# Side-chain mutations in a minibinder against an Asp23/Gls24 family protein

A binder at this site had to cover a largely hydrophobic helical surface while accommodating the polar and charged side chains beside it. The target was an Asp23/Gls24 family envelope stress response protein from the Terrabacteria group, possibly a single domain of it, and the binder was a helical minibinder of 94 residues.

Target sequence: MTELNVDGMALAPGVVETIVSIAANEVEGVACIGPSTTSGLRSVFGSKPTTQGIEITVGEDDKLQISIRVDVYYGFVLPDLAASIRQAISDAVTSQVGIPVGAVDVYIDGMQFAR

Starting binder sequence: SLSDSEVMLKLAKYVKKGEKIVKKKKPDKKKLAKIVEKQIKLIDKNDVQSRFLKIVQFALKKVKRNPKKIVQNYELLQKLFKDSEEFQEVLKSN

All structures and outcomes described here came from computational prediction, and none was measured in a laboratory.

In the starting model, binder helices 3 and 4 and their connecting loop faced the target helix that carries Val15, Ile19, Ile22, Asn25 and Glu26. Each design introduced a binder mutation into the best sequence so far, termed the reference, and was compared with it.

## A33G

Binder Ala33, in helix 2, had no consistent contact with the target. Where A33G was made, the binder's predicted affinity was preserved. Glycine made no contact either, and any cost to helix stability was not apparent. The starting sequence remained the reference.

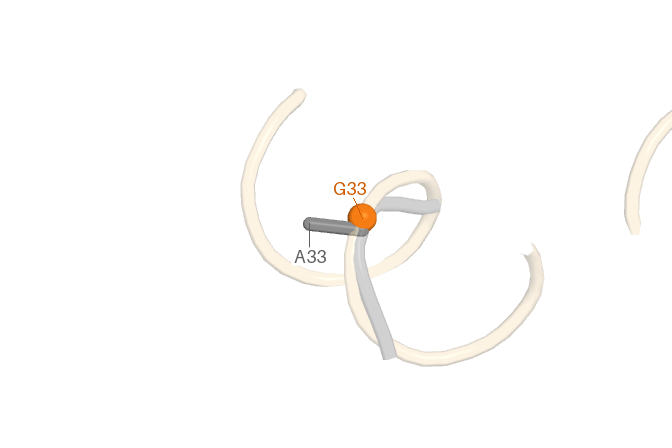
Close-up of A33G, with the old side chain in gray and the new one in orange; target residues, blue in these views, were too distant to be drawn here. Dashes in these pictures mark polar contacts in a single prediction; the discussion ignores those that don't recur across predictions.

## V63I

Binder Val63, in helix 3, did not reliably reach the target. With the reference as the baseline, V63I raised predicted affinity. Isoleucine rested against target Ile22, and binder Arg51 gained contact with target Met9. The extra carbon probably bridged a small hydrophobic gap while keeping the branched shape of valine. V63I was carried forward.

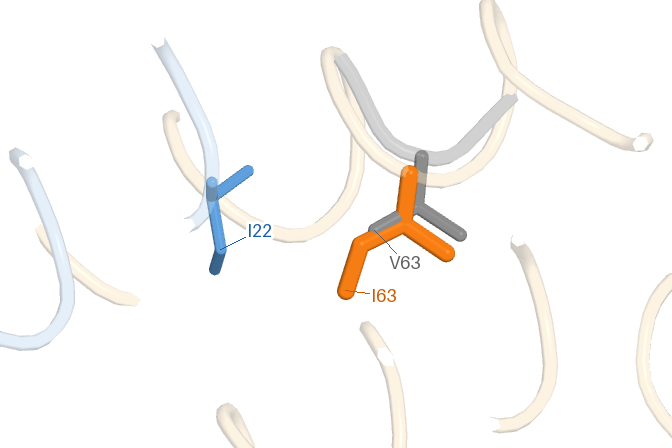
Close-up of V63I with target Ile22.

## N73T

Binder Asn73, in helix 4, lay against target Ile22 and hydrogen-bonded to target Asn25. The predicted affinity conferred by N73T trailed that of the reference. Threonine kept the Ile22 contact but not the hydrogen bond, probably because its hydroxyl has less reach than the amide. Binder Ile55 and Ile63 also lost contact with target Val15 and Ile22, respectively, although binder Lys62 settled against target Glu26. Asn73 was retained.

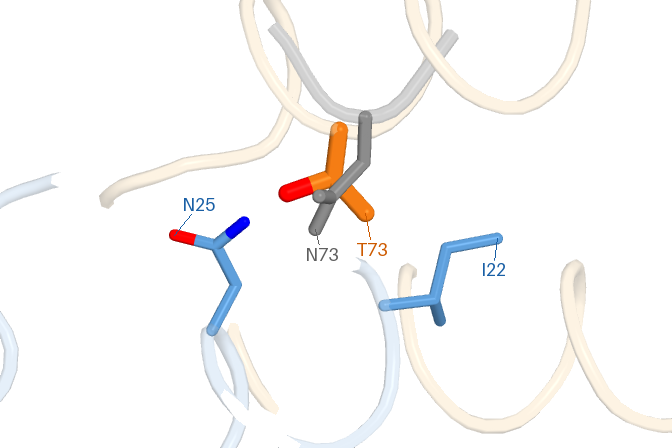
Close-up of N73T with target Ile22 and Asn25.

## K54Y

Binder Lys54, in helix 3, only grazed target Gln96. For K54Y, the predicted binding verdict was strongly unfavorable. Tyrosine likewise only brushed Gln96, and binder Lys62 gained nonpolar contact with target Glu26. These contacts did not explain so large a decline, and the mutation was discarded.

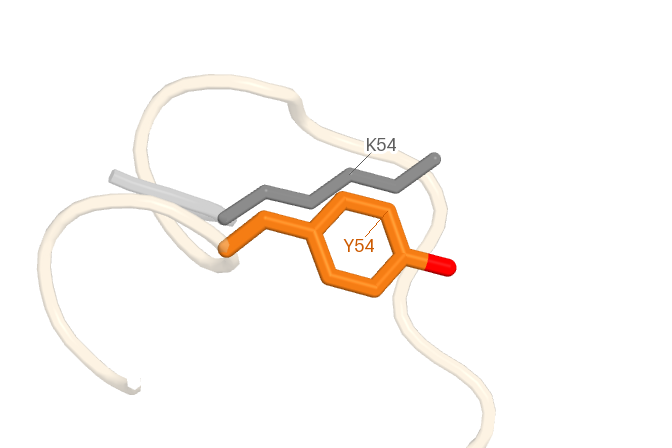
Close-up of K54Y, with no target residue near enough to be drawn.

## R65Q

Binder Arg65, in helix 3, formed a salt bridge with target Glu26. With R65Q in place, predicted binding stayed about level. The neutral glutamine made only marginal contact with Glu26, and binder Ile63 lost contact with target Ile22. Binder Lys62, already paired with Glu26, now also lay against it and may have compensated. The reference was unchanged.

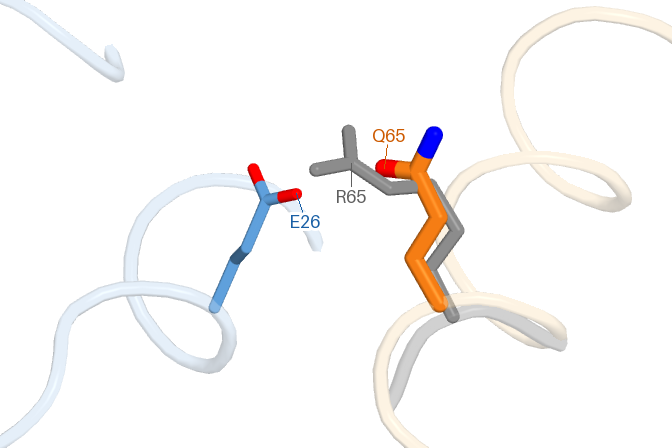
Close-up of R65Q with target Glu26.

## Y74W

Binder Tyr74, in helix 4, made no persistent target contact. Where Y74W was made, the modelled affinity climbed. Tryptophan did not engage the target either; elsewhere, binder Lys62 gained nonpolar contact with target Glu26, and binder Ile63 lost its contact with target Ile22. The same shifts had accompanied R65Q without benefit, so they did not explain the gain. The larger ring may have acted within the binder's own fold. Y74W joined V63I in the reference.

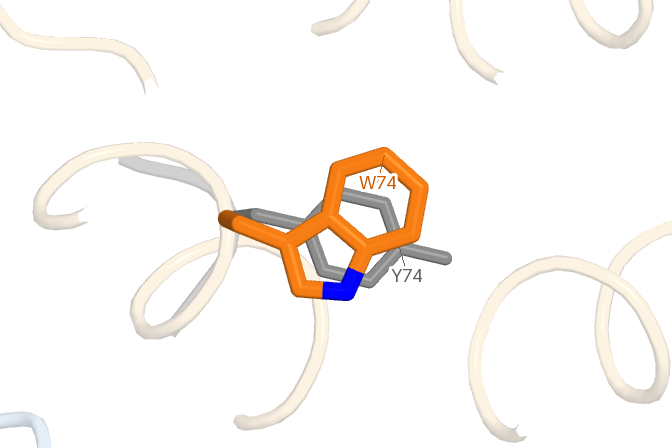
Close-up of Y74W, with no target residue near enough to be drawn.

## A59L

Binder Ala59, in helix 3, only just reached target Ile22. Relative to the reference, A59L raised predicted affinity. Leucine lay against both Ile19 and Ile22 of the target, and binder Ile63 and Asn73 regained contact with Ile22, while binder Lys79 lost contact with target Thr51. The longer, helix-compatible side chain probably filled hydrophobic space that a methyl group had left empty. A59L was carried forward with V63I and Y74W.

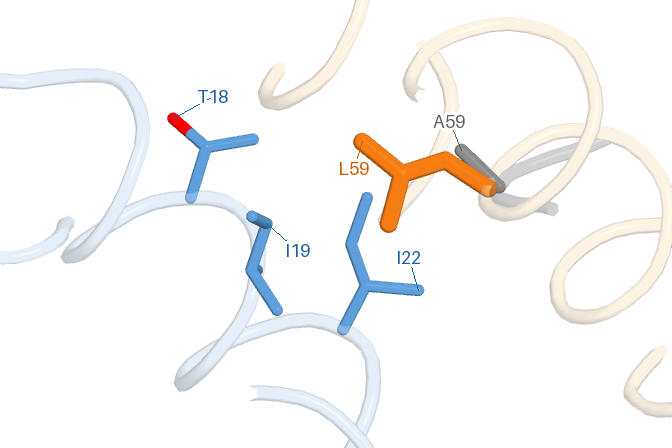
Close-up of A59L with target Thr18, Ile19 and Ile22.

## V48I

Binder Val48, in the loop before helix 3, had no regular target contact. The computed affinity conferred by V48I roughly equaled that of the reference. Isoleucine also stayed clear of the target, so the added carbon presumably had no target surface to cover. Val48 was kept.

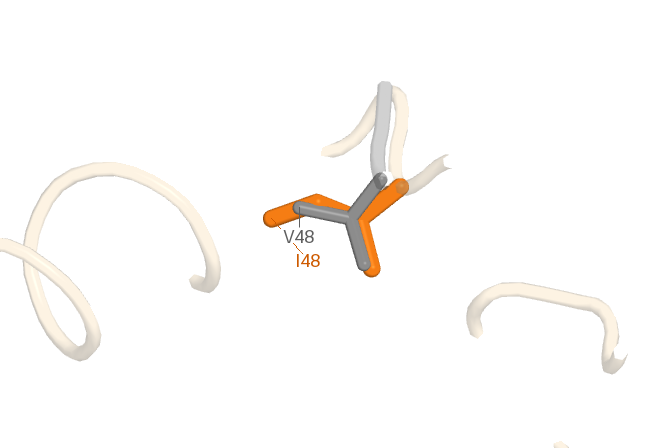
Close-up of V48I, with no target residue near enough to be drawn.

## E75K

Binder Glu75, in helix 4, formed no lasting interaction with the target. For E75K, the predicted verdict on binding was neutral. Lysine found no partner either, suggesting that the sign of the charge mattered little here. The mutation was not adopted.

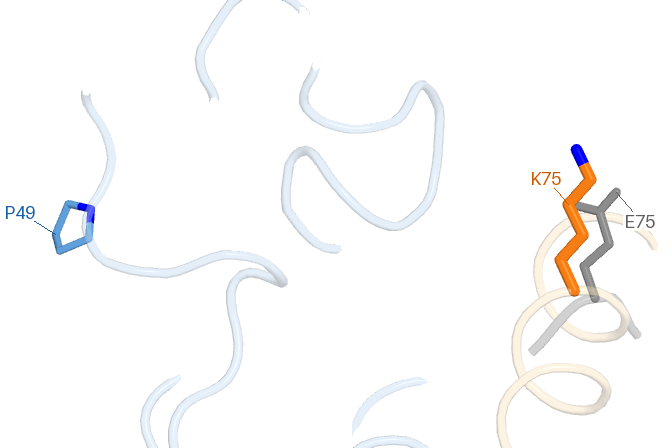
Close-up of E75K with target Pro49.

## V15K

Binder Val15, in helix 1, lay outside the interface. With V15K in place, predicted binding remained about level. Lysine did not engage the target, and the loss of contact between binder Ile55 and the target's own Val15 carried no evident cost. The reference stood.

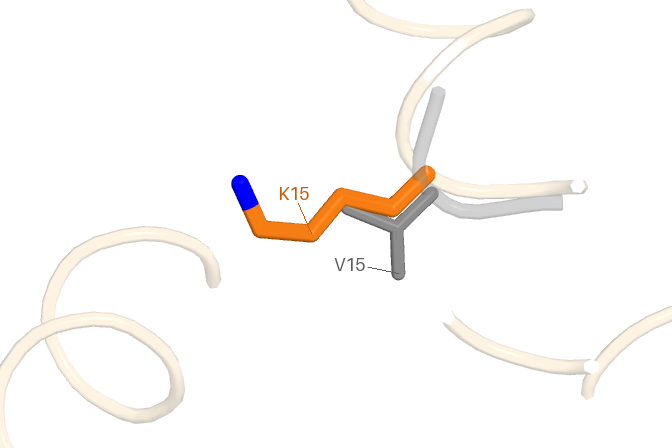
Close-up of V15K, with no target residue near enough to be drawn.

## E75Y

Binder Glu75, still without a regular target partner, was next replaced by tyrosine. Where E75Y was made, predicted affinity was preserved. The ring reached target Lys48 and Pro49, and binder Gln72 gained a hydrogen bond to the backbone of target Ala31. These additions at the rim may have been too exposed to contribute much. Glu75 was retained.

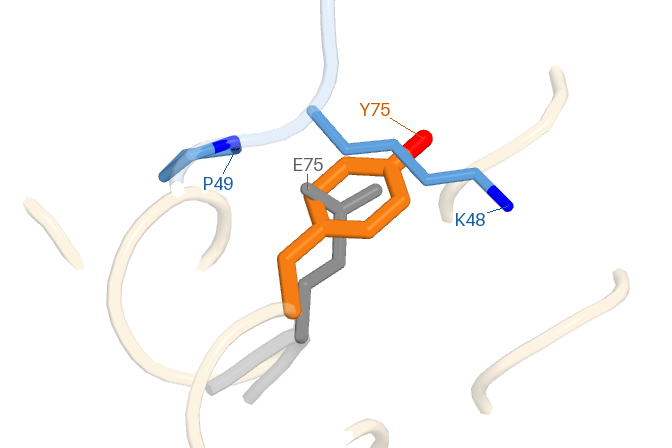
Close-up of E75Y with target Lys48 and Pro49.

## K62H

Binder Lys62, in helix 3, lay along target Ile22 and Glu26 and formed a salt bridge with the latter. Against the reference, K62H sharply lowered predicted affinity. The complex could not be modelled with confidence, so no new contacts were assigned. Histidine is shorter, stiffer and mostly neutral, and probably could replace neither the aliphatic stem nor the charged tip of lysine. The mutation was discarded.

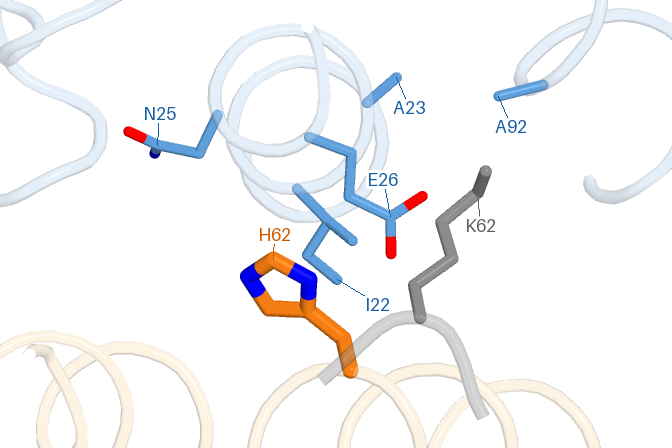
Close-up of K62H with target Ile22, Ala23, Asn25, Glu26 and Ala92.

## E75L

Binder Glu75, which had no consistent target contact, was changed to leucine. The predicted affinity conferred by E75L approximately matched that of the reference. Leucine did not engage the target. Since acidic, basic, aromatic and aliphatic residues all scored alike, this position appeared to contribute little. The reference was unchanged.

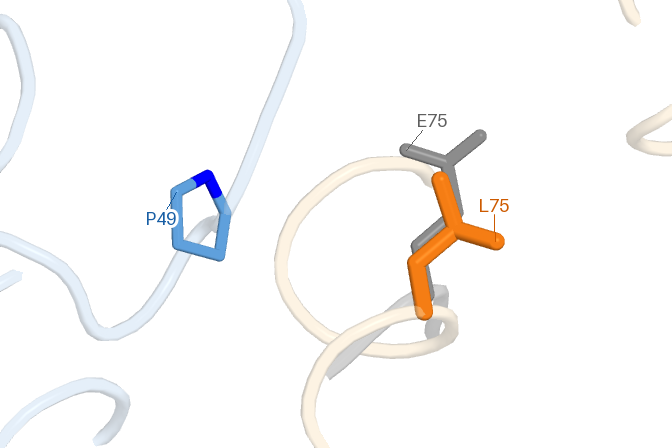
Close-up of E75L with target Pro49.

## L80I

Binder Leu80, in helix 4, rested against target Val15 and Thr18. For L80I, the predicted binding verdict was neutral. Isoleucine kept both contacts, and binder Gln72 gained a hydrogen bond to target Asn25. The patch seemed to accept either branching pattern at this size. Leu80 was kept.

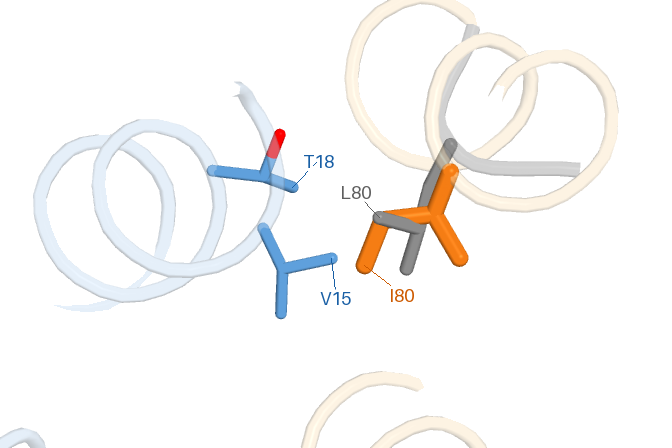
Close-up of L80I with target Val15 and Thr18.

## R51K

Binder Arg51, in helix 3, formed a salt bridge with target Asp7 and lay against target Met9. With R51K in place, modelled binding stayed about level. Lysine kept the Met9 contact and exchanged the salt bridge for a hydrogen bond to the backbone of target Gln96, which may have offset the loss. Arg51 was retained.

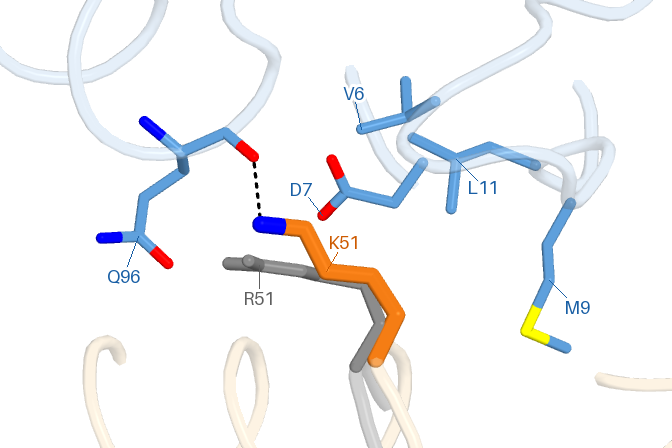
Close-up of R51K with target Val6, Asp7, Met9, Leu11 and Gln96.

## R65Y

Binder Arg65, salt-bridged to target Glu26, was replaced by tyrosine. Where R65Y was made, predicted affinity dropped steeply. No reliable bound arrangement emerged. Because neutral glutamine had been tolerated in an earlier reference, loss of charge alone was an unlikely cause; the rigid aromatic ring may have fitted poorly where flexible polar side chains were accepted. The mutation was discarded.

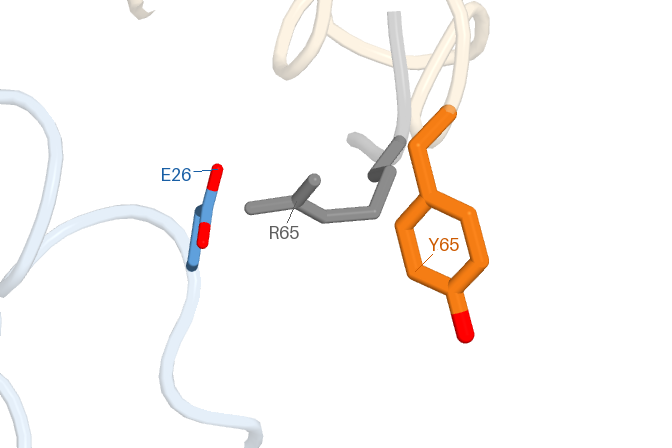
Close-up of R65Y with target Glu26.

## Final design and the preferences of the site

The best design overall was A59L/V63I/Y74W. Its predicted binding was far better than that of the starting binder, and its interface was modelled with confidence.

Final binder sequence: SLSDSEVMLKLAKYVKKGEKIVKKKKPDKKKLAKIVEKQIKLIDKNDVQSRFLKIVQFLLKKIKRNPKKIVQNWELLQKLFKDSEEFQEVLKSN

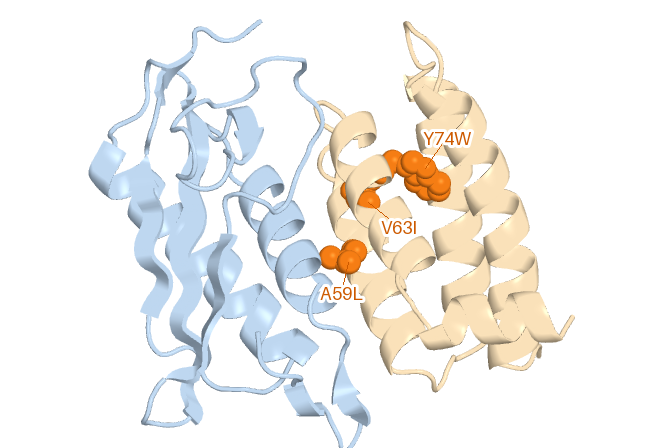
The final complex, with the target in pale blue, the binder in pale orange and the side chains that differ from the start as orange spheres.

The predictions favored aliphatic coverage of the target helix. Binder Leu59 and Ile63 converged on target Ile22 alongside Leu76, while Ile55 covered target Val15 and Ile19, and leucine or isoleucine at binder position 80 covered target Val15 and Thr18. Binder Phe58, never varied, lay against target Ala92 and Gln96. Tryptophan was preferred to tyrosine at binder position 74, apparently through an indirect effect.

At the polar edge, the predictions favored binder Lys62 for its reach and charge toward target Glu26, and binder Asn73 for its hydrogen bond to target Asn25. Binder Asn66 and Lys69, also unvaried, hydrogen-bonded to the backbone of that same Asn25. Binder position 65 accepted arginine or glutamine, and position 51 either arginine or lysine. The mutations to avoid, by prediction, were tyrosine at binder position 54 or 65, histidine at 62 and, less severely, threonine at 73, while those tried at 15, 33, 48 and 75 offered no computed gain.